# Thioesterase Strand and a 72-Residue Minibinder: A Study in Interface Chemistry

The target is a thioesterase domain-containing protein from Dothideomycetidae; the sequence below may be only one domain of it.

Target sequence: MSRDLKPSGEDSLFADVLKTPRTIRSCLTFYTKPPVAQERIEEVHTLMTIGDGVNGHPRIMHGGIVATIIDEGMGILQSANWERDHMSEVATGRAEGELPPEGYSFFTAELKIRYLKPVATQAPLIVSARYVKREGRKEWIVAEVKQRVGADEDYYGDEIVCATGEALFIRPKKPISKL

The binder is a minibinder of 72 residues, with a short strand and loops near its start followed by three helices.

Starting design: MKKFELYIKPGYIFEDDISDEEIEKILEKIEKKLKELEDKSAEEVFKELEKIAKKYPILKALLHVLRKLVKN

Modelled complex:
């Protein structure tokens, strides 16, 4: 998963550089399990709490970081399904190990970001990512960055969509060569 | 009642007052409690969940999102 540092250096941005108290202070992902094992996860939600080390304007997330966490949230959807497919193959004896082979992560081919409201730092946020279409090695994913304005323990009425993303990802035909 | 099977993938927290083991246990409790929506009201279930998550901002944020997802 992109949150664990790997010997190859894969995912070091989110597993190391941005995994600090000043950057992405906490991170967890949740999704509903597909009712049938052959169906895939269609949407994931990634909660993050953000420190003061990713400002652009004071207390406002740098726009490049907004794009970065959107791209990561989309990638988490892809890796969750990749891990799910791998475990299915382990169960039938066609693969082994707790993690799928490295080197088959998708490339981001296109990423379009629409900034609607400032994303506050030093506050929690959620990135929700879902498939639009999948076709061969191509996957189209959309995502939203949402924050809650004004908190009430029993009330959810003030959720704001701060930014949206639309992306095209392409899986390599063969594992990315060692460099 | 809406059929709802949730998986919460454990992550990390750099907050001084919760360990990774503690957060994992709390998330397991949340997953189990959410299954009670099959035979309890959402209000009843989330009232209990709030007690579990009360001390932890990221868990309170989690419950806000979950309440919205279950409401529909």
């Amino acid at each position: 998963m992109s949150r664990d540092l790997k010997p190859s250096g894969e995912d070091s941005l989110f597993a190391d550089v941005l995994k600090t108290p000043r950057t992405i202070r906490s991170c967890l992902t949740f999704y509903t399990k597909p009712p049938v094992a052959q169906e895939r996860i269609e949407e994931v939600h990634t909660l993050m709490t953000i420190g003061d080390g990713v400002n652009g304007h004071p207390r406002i997330m740098h726009g490049g970081i907004v794009a970065t966490i959107i791209d990561e949230g989309m990638g988490i959807l892809q890796s969750a399904n990749w891990e799910r497919d791998h475990m299915s193959e382990v169960a039938t004896g066609r693969a082994e190990g707790e993690l799928p082979p490295e080197g088959y992560s998708f490339f981001t081919a296109e990423l379009k970001i629409r900034y609607l409201k400032p994303v506050a730092t030093q506050a929690p946020l959620i990135v929700s990512a879902r498939y639009v279409k999948r076709e061969g090695r191509k996957e189209w994913i959309v995502a939203e960055v949402k924050q809650r304005v004004g908190a009430d323990e029993d009330y959810y009425g003030d959720e704001i969509v701060c930014a949206t993303g639309e992306a095209l990802f392409i899986r390599p035909k063969k594992p990315i060569s060692k460099l | 009642m809406k059929k709802f099977e949730l998986y919460i993938k454990p992550g990390y927290i750099f907050e001084d007052d919760i360990s990774d083991e503690e957060i994992e246990k709390i998330l397991e409790k949340i997953e189990k409690k959410l299954k009670e929506l099959e035979d309890k009201s959402a209000e009843e279930v989330f009232k209990e969940l709030e007690k579990i998550a009360k001390k932890y901002p990221i868990l309170k944020a989690l419950l806000h999102v979950l309440r919205k997802l279950v409401k529909n």

The site poses a mixed chemical problem. Its center is a target strand running from Arg25 to Thr32, which offers backbone groups for pairing and greasy side chains such as Leu28 and Phe30. Leu47 adds to the greasy surface. Around it lie charges of both signs: Lys19, Arg25 and Lys33 are positive, while Glu83, Glu153 and Glu159 are negative. A binder must therefore pair with the strand, cover the greasy patch and place the right charge at each edge.

In the starting model, binder residues 5, 7, 9, 12 and 14 pair through their backbones with the target strand and neighboring Lys33, while helix 3 lies over Phe30 and Leu47. Structures and binding effects alike were computed, by scoring modelled interfaces, and nothing was measured. Each round below altered the reference, meaning the best design so far.

**Round 1.** The replacements were leucine 6 to valine, tyrosine 7 to glutamate, isoleucine 13 to aspartate and isoleucine 58 to leucine. Together they were predicted to be helpful, and all four entered the reference. In the binder's strand, Val6 kept Phe30 but gave up Tyr31. Glu7 kept the backbone pairing with Tyr31 and contact with Lys33, and added a hydrogen bond to Tyr31. Asp13 stayed against Ser26, while Leu58, in helix 3, kept Ser26, Leu28 and Leu47 but left Thr49. Elsewhere, binder Glu15 gained a salt bridge with Arg25 as Lys9 lost one with Glu83. A negative charge beside Lys33 may have contributed, but the four effects cannot be separated.

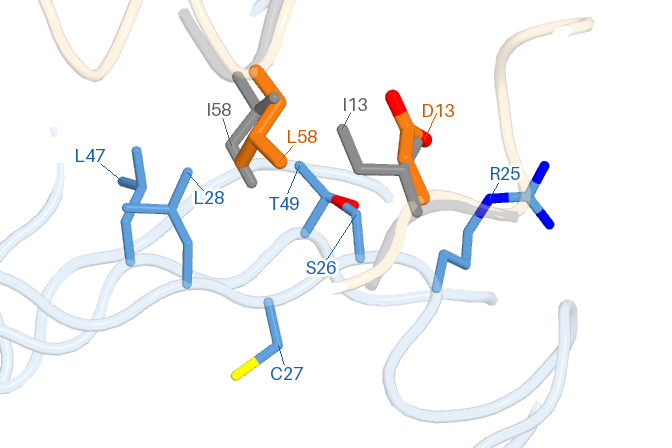
Isoleucine 58 to leucine and isoleucine 13 to aspartate, near target Arg25, Ser26, Cys27, Leu28, Leu47 and Thr49; old side chains are gray, new ones orange and target residues blue. Throughout, dashed lines are the polar contacts of just the one model drawn; the text follows the consensus of the predictions, so the two can differ.

**Round 2.** Proline 57 to lysine was the only replacement, at the beginning of helix 3. Predicted affinity increased, and lysine 57 joined the reference. The proline had no lasting contact with the target, whereas the lysine lay against Tyr155. Its longer side chain probably made that reach possible. Farther away, binder Pro10 gained a backbone hydrogen bond to Arg3, Tyr12 regained contact with Arg3, and Leu69 met His45.

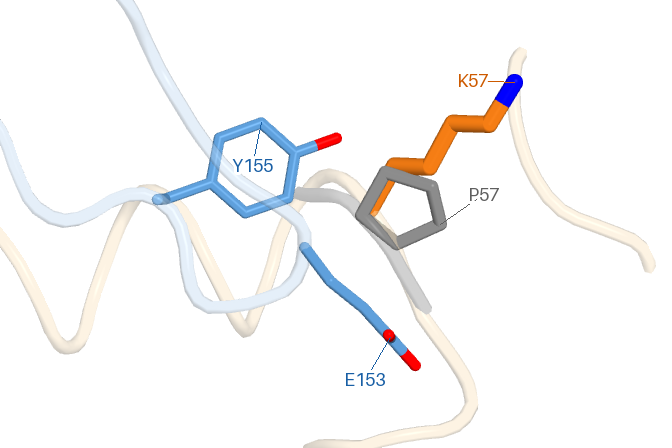
Proline 57 to lysine, with target Glu153 and Tyr155.

**Round 3.** The same position changed again, lysine 57 to phenylalanine. The modelled interaction became much weaker, so the reference kept its lysine. Lys57 had rested on Tyr155; with phenylalanine, the model no longer settled on a trustworthy placement of the binder. There are thus no new contacts to explain the loss, though a bulky, greasy ring may simply suit this spot poorly.

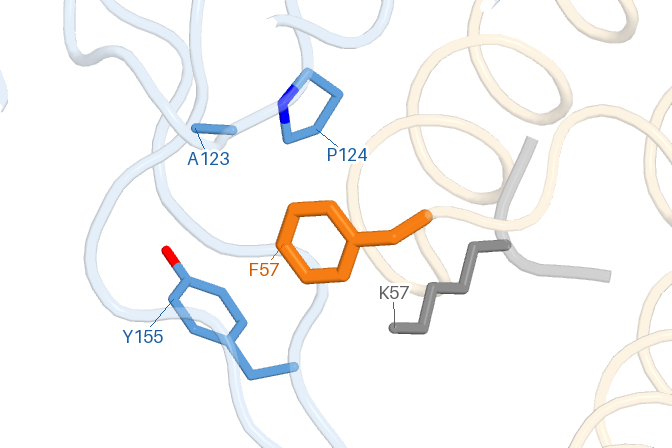
Lysine 57 to phenylalanine, with target Ala123, Pro124 and Tyr155.

**Round 4.** One turn further along helix 3, lysine 60 was replaced by proline. This was expected to reduce affinity severely, and the reference stood. The lysine side chain had formed a hydrogen bond to the backbone of Glu153. With proline the binder's placement became unreliable, so the replacement's own contacts cannot be read. Proline has no charged or polar side-chain group to take over the lost bond, which may be part of the reason.

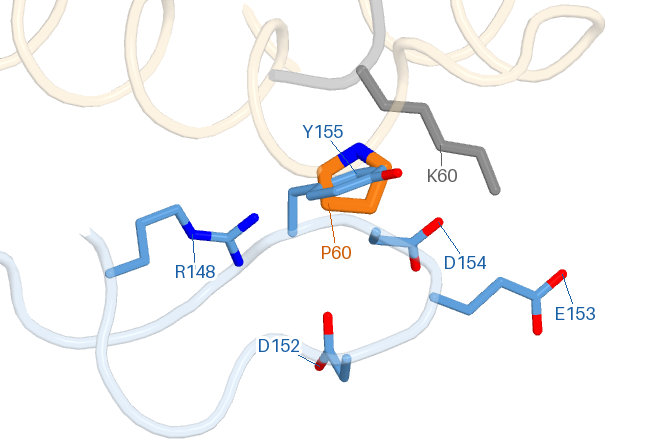
Lysine 60 to proline, laid onto the earlier design's pose, with target Arg148, Asp152, Glu153, Asp154 and Tyr155.

**Round 5.** Four replacements came together: valine 6 to threonine, glutamate 7 to tyrosine, aspartate 13 to isoleucine and lysine 57 to glutamate. The predicted effect was strongly negative, and none was kept. Val6 had covered Phe30; Thr6 only grazed Tyr31, Thr32 and Lys33. Tyr7 preserved the backbone pairing with Tyr31 but not the side-chain hydrogen bond. Ile13 still touched Ser26, and Glu57 moved from Tyr155 to Pro124. Binder Glu15 also lost its salt bridge with Arg25. Removing the negative charge at position 7, beside Lys33, may have hurt, but no single replacement can be blamed.

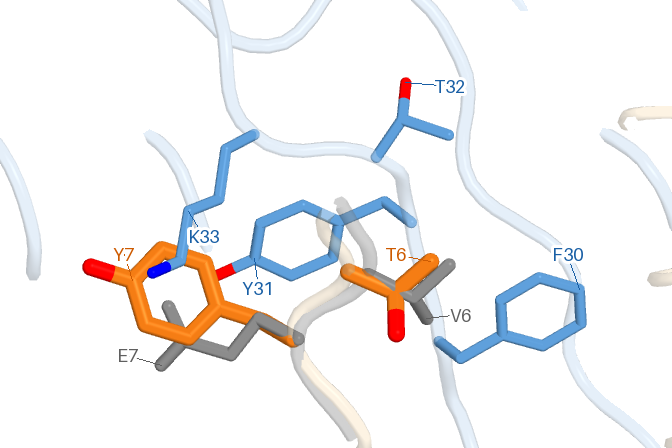
Glutamate 7 to tyrosine and valine 6 to threonine, with target Phe30, Tyr31, Thr32 and Lys33.

**Round 6.** This round combined aspartate 13 to glutamate, glutamate 50 to arginine, leucine 62 to methionine and lysine 68 to arginine. Predicted affinity decreased sharply, leaving the reference unchanged. Yet Glu13 gained a hydrogen bond to Ser26, and Met62 kept Leu28 and Phe30 while adding Leu47. Position 50, in helix 2, made only slight contact with Tyr156 either way. On the losing side, Arg68 no longer held Glu159, Leu69 left Phe30, and Pro10 and Tyr12 lost Arg3. These mixed changes do not account for so large a fall.

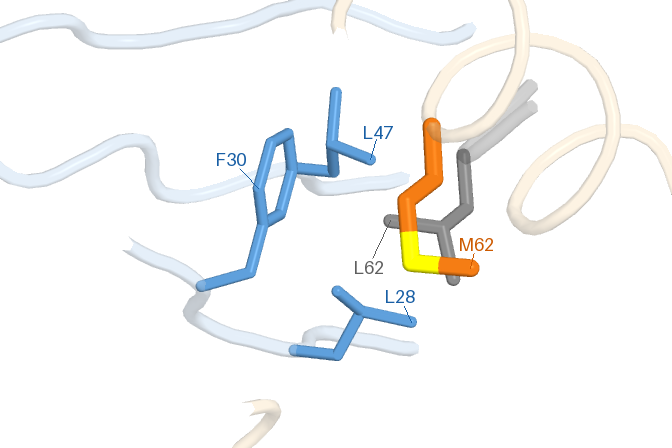
Leucine 62 to methionine, with target Leu28, Phe30 and Leu47.

**Round 7.** The replacements were glutamate 5 to alanine, tyrosine 12 to arginine, leucine 62 to glycine and valine 65 to isoleucine. As a set they were predicted to be very harmful, and the reference was retained. The binder took up a different pose. Glu5 had paired with Lys33, and Tyr12 had sat among Arg3, Lys19, Ile24, Arg25, Ser26 and Cys27; their successors held nothing lasting. Gly62 lost Leu28 and Phe30, while Ile65 traded Phe30 for Gln147, Arg148 and Glu159, keeping Ile126. Arginine 12 would bring positive charge to a pocket already rich in it, a likely but unisolated problem.

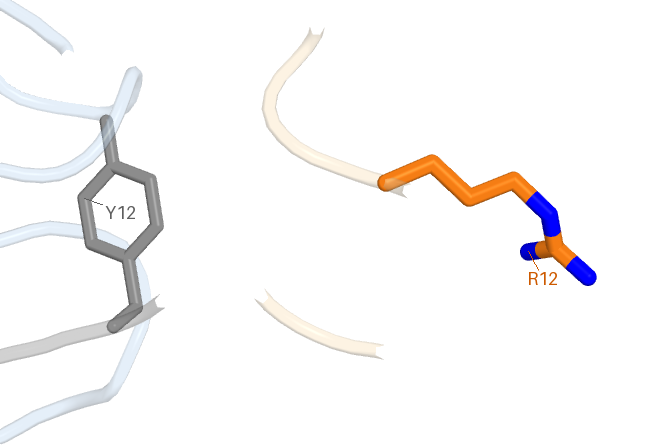
Tyrosine 12 to arginine, with the old binder laid onto the new pose and no target residue close enough to be drawn.

**Round 8.** Glutamate 5 to aspartate, valine 6 to threonine, lysine 60 to tyrosine and arginine 67 to glutamate were tried together. The modelled interaction again became much weaker, and nothing was carried forward. In the reference, Glu5 paired with Lys33, Val6 covered Phe30, and the Lys60 side chain bonded to the backbone of Glu153; Arg67 had no lasting contact. The new model gave no dependable placement to compare. Losing lysine's positive charge near Glu153 is one possible cause among four replacements.

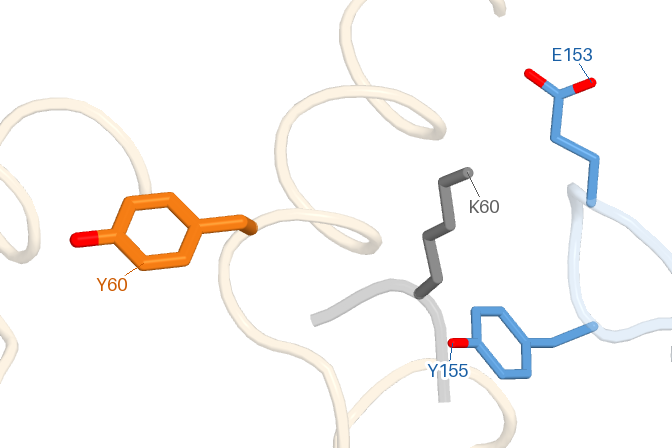
Lysine 60 to tyrosine, laid onto the earlier design's pose, with target Glu153 and Tyr155.

**Round 9.** Glutamate 5 to aspartate was now made alone. It was predicted to be harmless, with affinity about the same, and the reference kept glutamate. Asp5 preserved the backbone pairing and contact with Lys33, and the model added a salt bridge to that lysine. Pro10 and Tyr12 meanwhile lost their contacts with Arg3. Both acids carry the same negative charge, which probably explains why the exchange mattered so little.

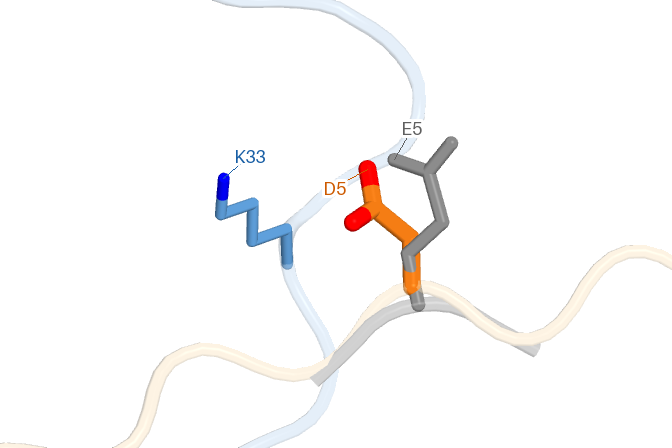
Glutamate 5 to aspartate, with target Lys33.

**Round 10.** Here isoleucine 8 became leucine, lysine 9 leucine, lysine 57 tryptophan and arginine 67 glutamine. The group was expected to reduce affinity greatly, and the reference remained as it was. Ile8 had lain against Leu28 and Phe30; Lys9 had paired with Thr29 and touched Tyr31; Lys57 had covered Tyr155; Arg67 had held nothing steadily. No reliable pose emerged for the variant. Tryptophan 57 puts another bulky aromatic where phenylalanine alone had done badly, so it is a reasonable suspect, though not a proven one.

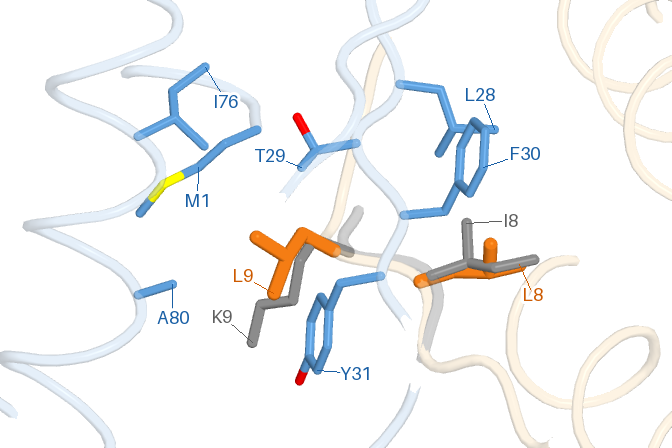
Lysine 9 to leucine and isoleucine 8 to leucine, with target Met1, Leu28, Thr29, Phe30, Tyr31, Ile76 and Ala80.

**Round 11.** In helix 3, valine 65 was replaced by alanine. The predicted effect was positive, and alanine 65 entered the reference. Contacts actually became fewer: Val65 had touched Phe30 and Ile126, while Ala65 kept only Phe30. Val6 also drew away from Phe30, and Leu69 from His45. The contact changes therefore do not explain the gain. A smaller side chain may ease crowding against the target, but that is only an inference.

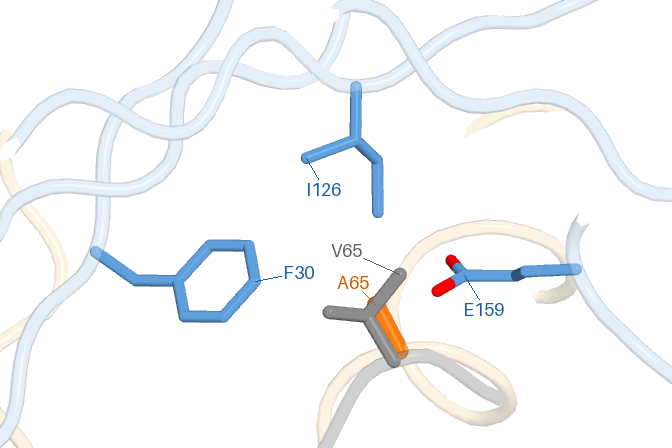
Valine 65 to alanine, with target Phe30, Ile126 and Glu159.

**Round 12.** Leucine 69 to methionine was tested near the end of helix 3. Predicted affinity stayed about the same, and leucine was kept. Leu69 rested on Phe30; Met69 did too, and also reached Thr32 and His45. Binder His64 gained Asp154 and Tyr155, while Glu7 lost its contact with Lys33. Both side chains are uncharged, greasy and similar in size, which fits the neutral result.

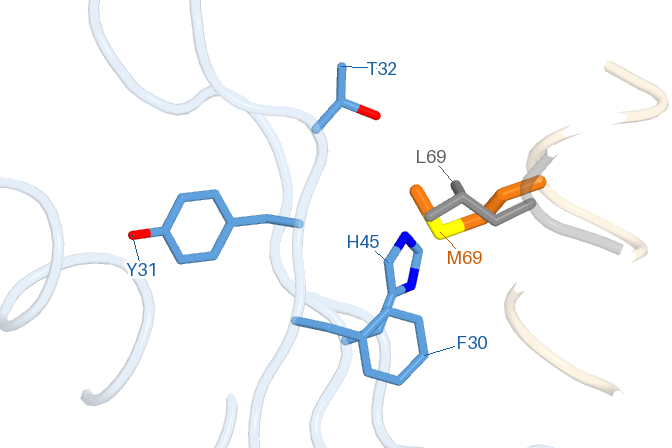
Leucine 69 to methionine, with target Phe30, Tyr31, Thr32 and His45.

**Round 13.** Lysine 2 to glutamate, lysine 9 to glutamate, tyrosine 12 to phenylalanine and lysine 57 to glutamate formed the next set. It was predicted to be harmful, and all four were dropped. Glu9 kept the backbone pairing with Thr29 and gained a hydrogen bond to Tyr31, but lost the salt bridge that Lys9 had made with Glu83. Phe12 kept most of its pocket but lost Arg3 and the side-chain bond to the backbone of Ile24. Positions 2 and 57 had no lasting contact before or after. Placing a negative charge near Glu83 is a plausible cost, though not an isolated one.

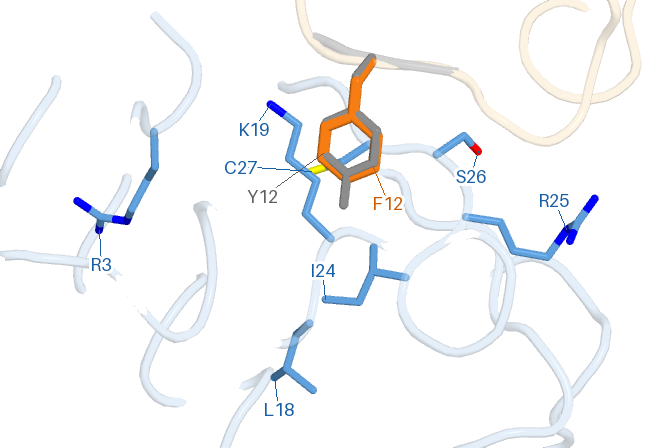
Tyrosine 12 to phenylalanine, with target Arg3, Leu18, Lys19, Ile24, Arg25, Ser26 and Cys27.

**Round 14.** Aspartate 39 to asparagine removed a negative charge from helix 1. The change was predicted to be neutral, and the reference kept aspartate. Neither residue had a lasting contact with the target, and the one difference noted elsewhere was that Glu7 no longer touched Lys33. Distance from the target probably explains the small effect.

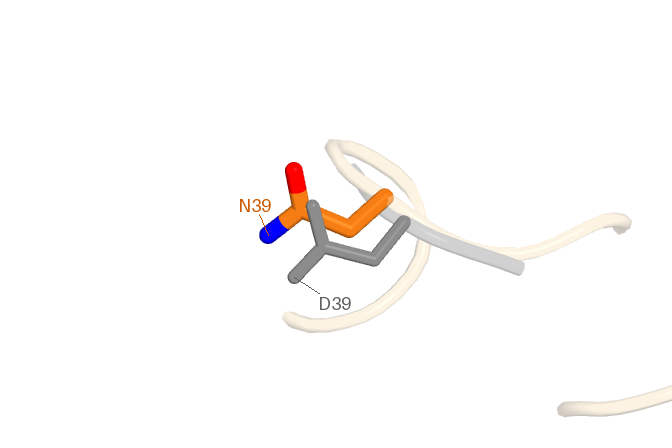
Aspartate 39 to asparagine, with no target residue close enough to be drawn.

**Round 15.** Isoleucine 23 to leucine was also made in helix 1. It was expected to enhance affinity, and leucine 23 joined the reference. Neither side chain touched the target; the only reported gain was His64 meeting Tyr155. Direct contact at position 23 cannot explain the improvement. The slightly different shape might alter packing within the binder itself, but the contacts do not show this.

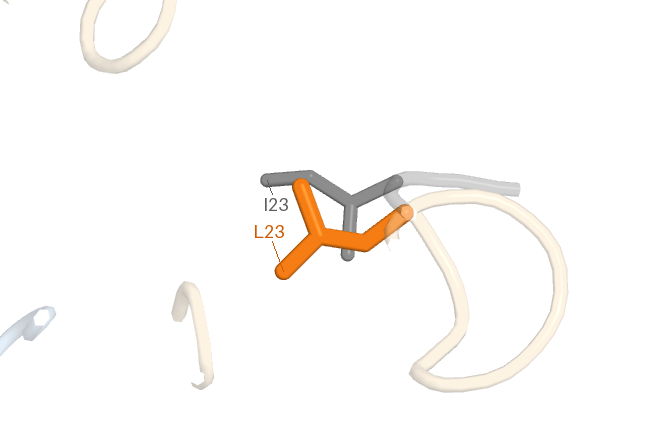
Isoleucine 23 to leucine, with no target residue close enough to be drawn.

**Round 16.** Lysine 68 to arginine was now tried by itself. Predicted affinity was essentially unchanged, so lysine stayed. Both residues lay against Glu159 and formed a salt bridge with it, although Pro10 and Tyr12 lost Arg3 in the new model. The shared positive charge is the likely reason that either residue serves.

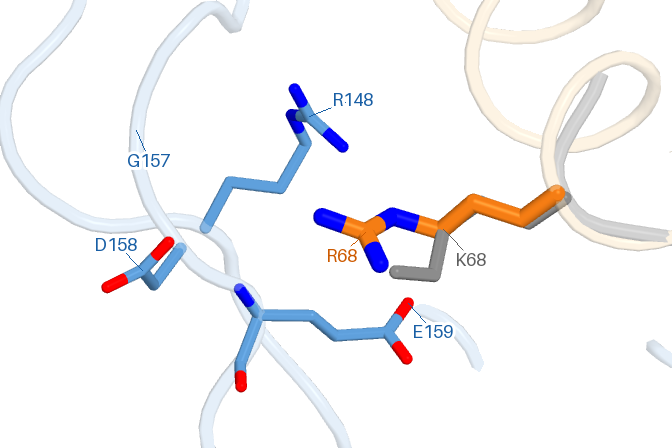
Lysine 68 to arginine, with target Arg148, Gly157, Asp158 and Glu159.

**Round 17.** Phenylalanine 4 to tyrosine, valine 6 to glutamine, alanine 61 to leucine and lysine 68 to arginine were combined. Predicted affinity decreased greatly, and the reference did not change. The pose shifted: Tyr4 moved from Thr32 to Phe30, Gln6 settled on Leu28, and Leu61 kept Leu47 but exchanged Tyr155 for Pro124. Arg68 held its salt bridge with Glu159 but came near the like charge of Arg148. Glu5 also lost its contact with Lys33. Leucine 61 may be too large for the place where alanine sat, though the shared round cannot confirm it.

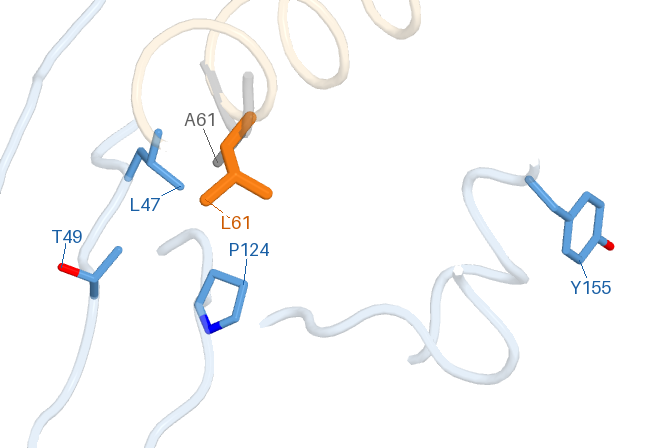
Alanine 61 to leucine, with target Leu47, Thr49, Pro124 and Tyr155.

**Round 18.** Glutamate 15 to tyrosine was made in the loop after the binder's strand. It was predicted to be harmful, and glutamate was retained. Glu15 had formed a salt bridge with Arg25 and a hydrogen bond to Thr49; Tyr15 merely lay against Arg25. Pro10 and Tyr12 shifted from Arg3 to Ser2. The loss of a negative charge facing Arg25 is the simplest explanation.

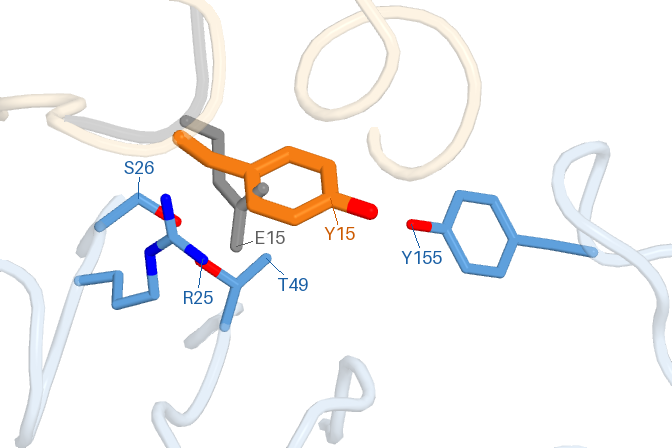
Glutamate 15 to tyrosine, with target Arg25, Ser26, Thr49 and Tyr155.

The best design overall was therefore the one reached in round 15. It differs from the start by valine 6, glutamate 7, aspartate 13, leucine 23, lysine 57, leucine 58 and alanine 65, and its predicted affinity is far higher.

Final design: MKKFEVEIKPGYDFEDDISDEELEKILEKIEKKLKELEDKSAEEVFKELEKIAKKYKLLKALLHALRKLVKN

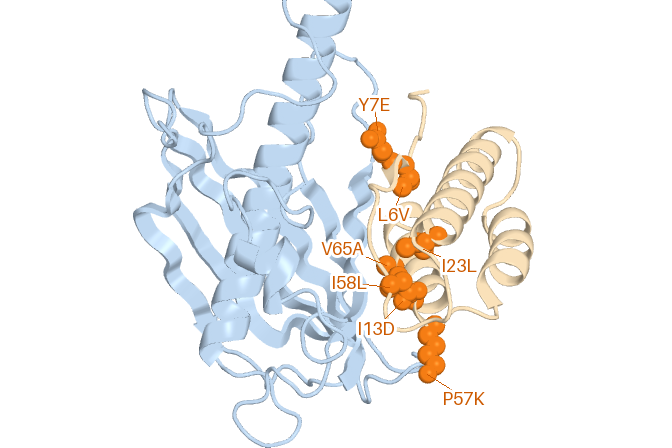
The whole final complex, with the target pale blue, the binder pale orange and the side chains that differ from the start shown as orange spheres.

What this target wants, as far as the predictions show, is a paired strand, a fitted greasy face and matched charges. Binder residues 5, 7, 9, 12 and 14 carry the backbone pairing. Position 5 favors an acid facing Lys33, with glutamate and aspartate about equal. Glutamate 15 is favored over tyrosine opposite Arg25. Lysine 9 suits Glu83, and tyrosine 12 suits its pocket, but their alternatives were tested only in groups. The same doubt covers glutamate 7, beside Tyr31 and Lys33.

On helix 3, leucines 58, 62, 66 and 69 cover the greasy patch around Leu28, Phe30 and Leu47; methionine serves equally well at 69. The predictions favor small alanine over valine at 65, and perhaps a small residue at 61. Toward the acidic edge, lysine is favored at 57 and 60, while lysine or arginine serves at 68. Phenylalanine at 57 and proline at 60 are best avoided, since each was strongly unfavorable alone. Position 23 is a reminder that a residue without target contact can still matter, while the exchange at 39 made little difference.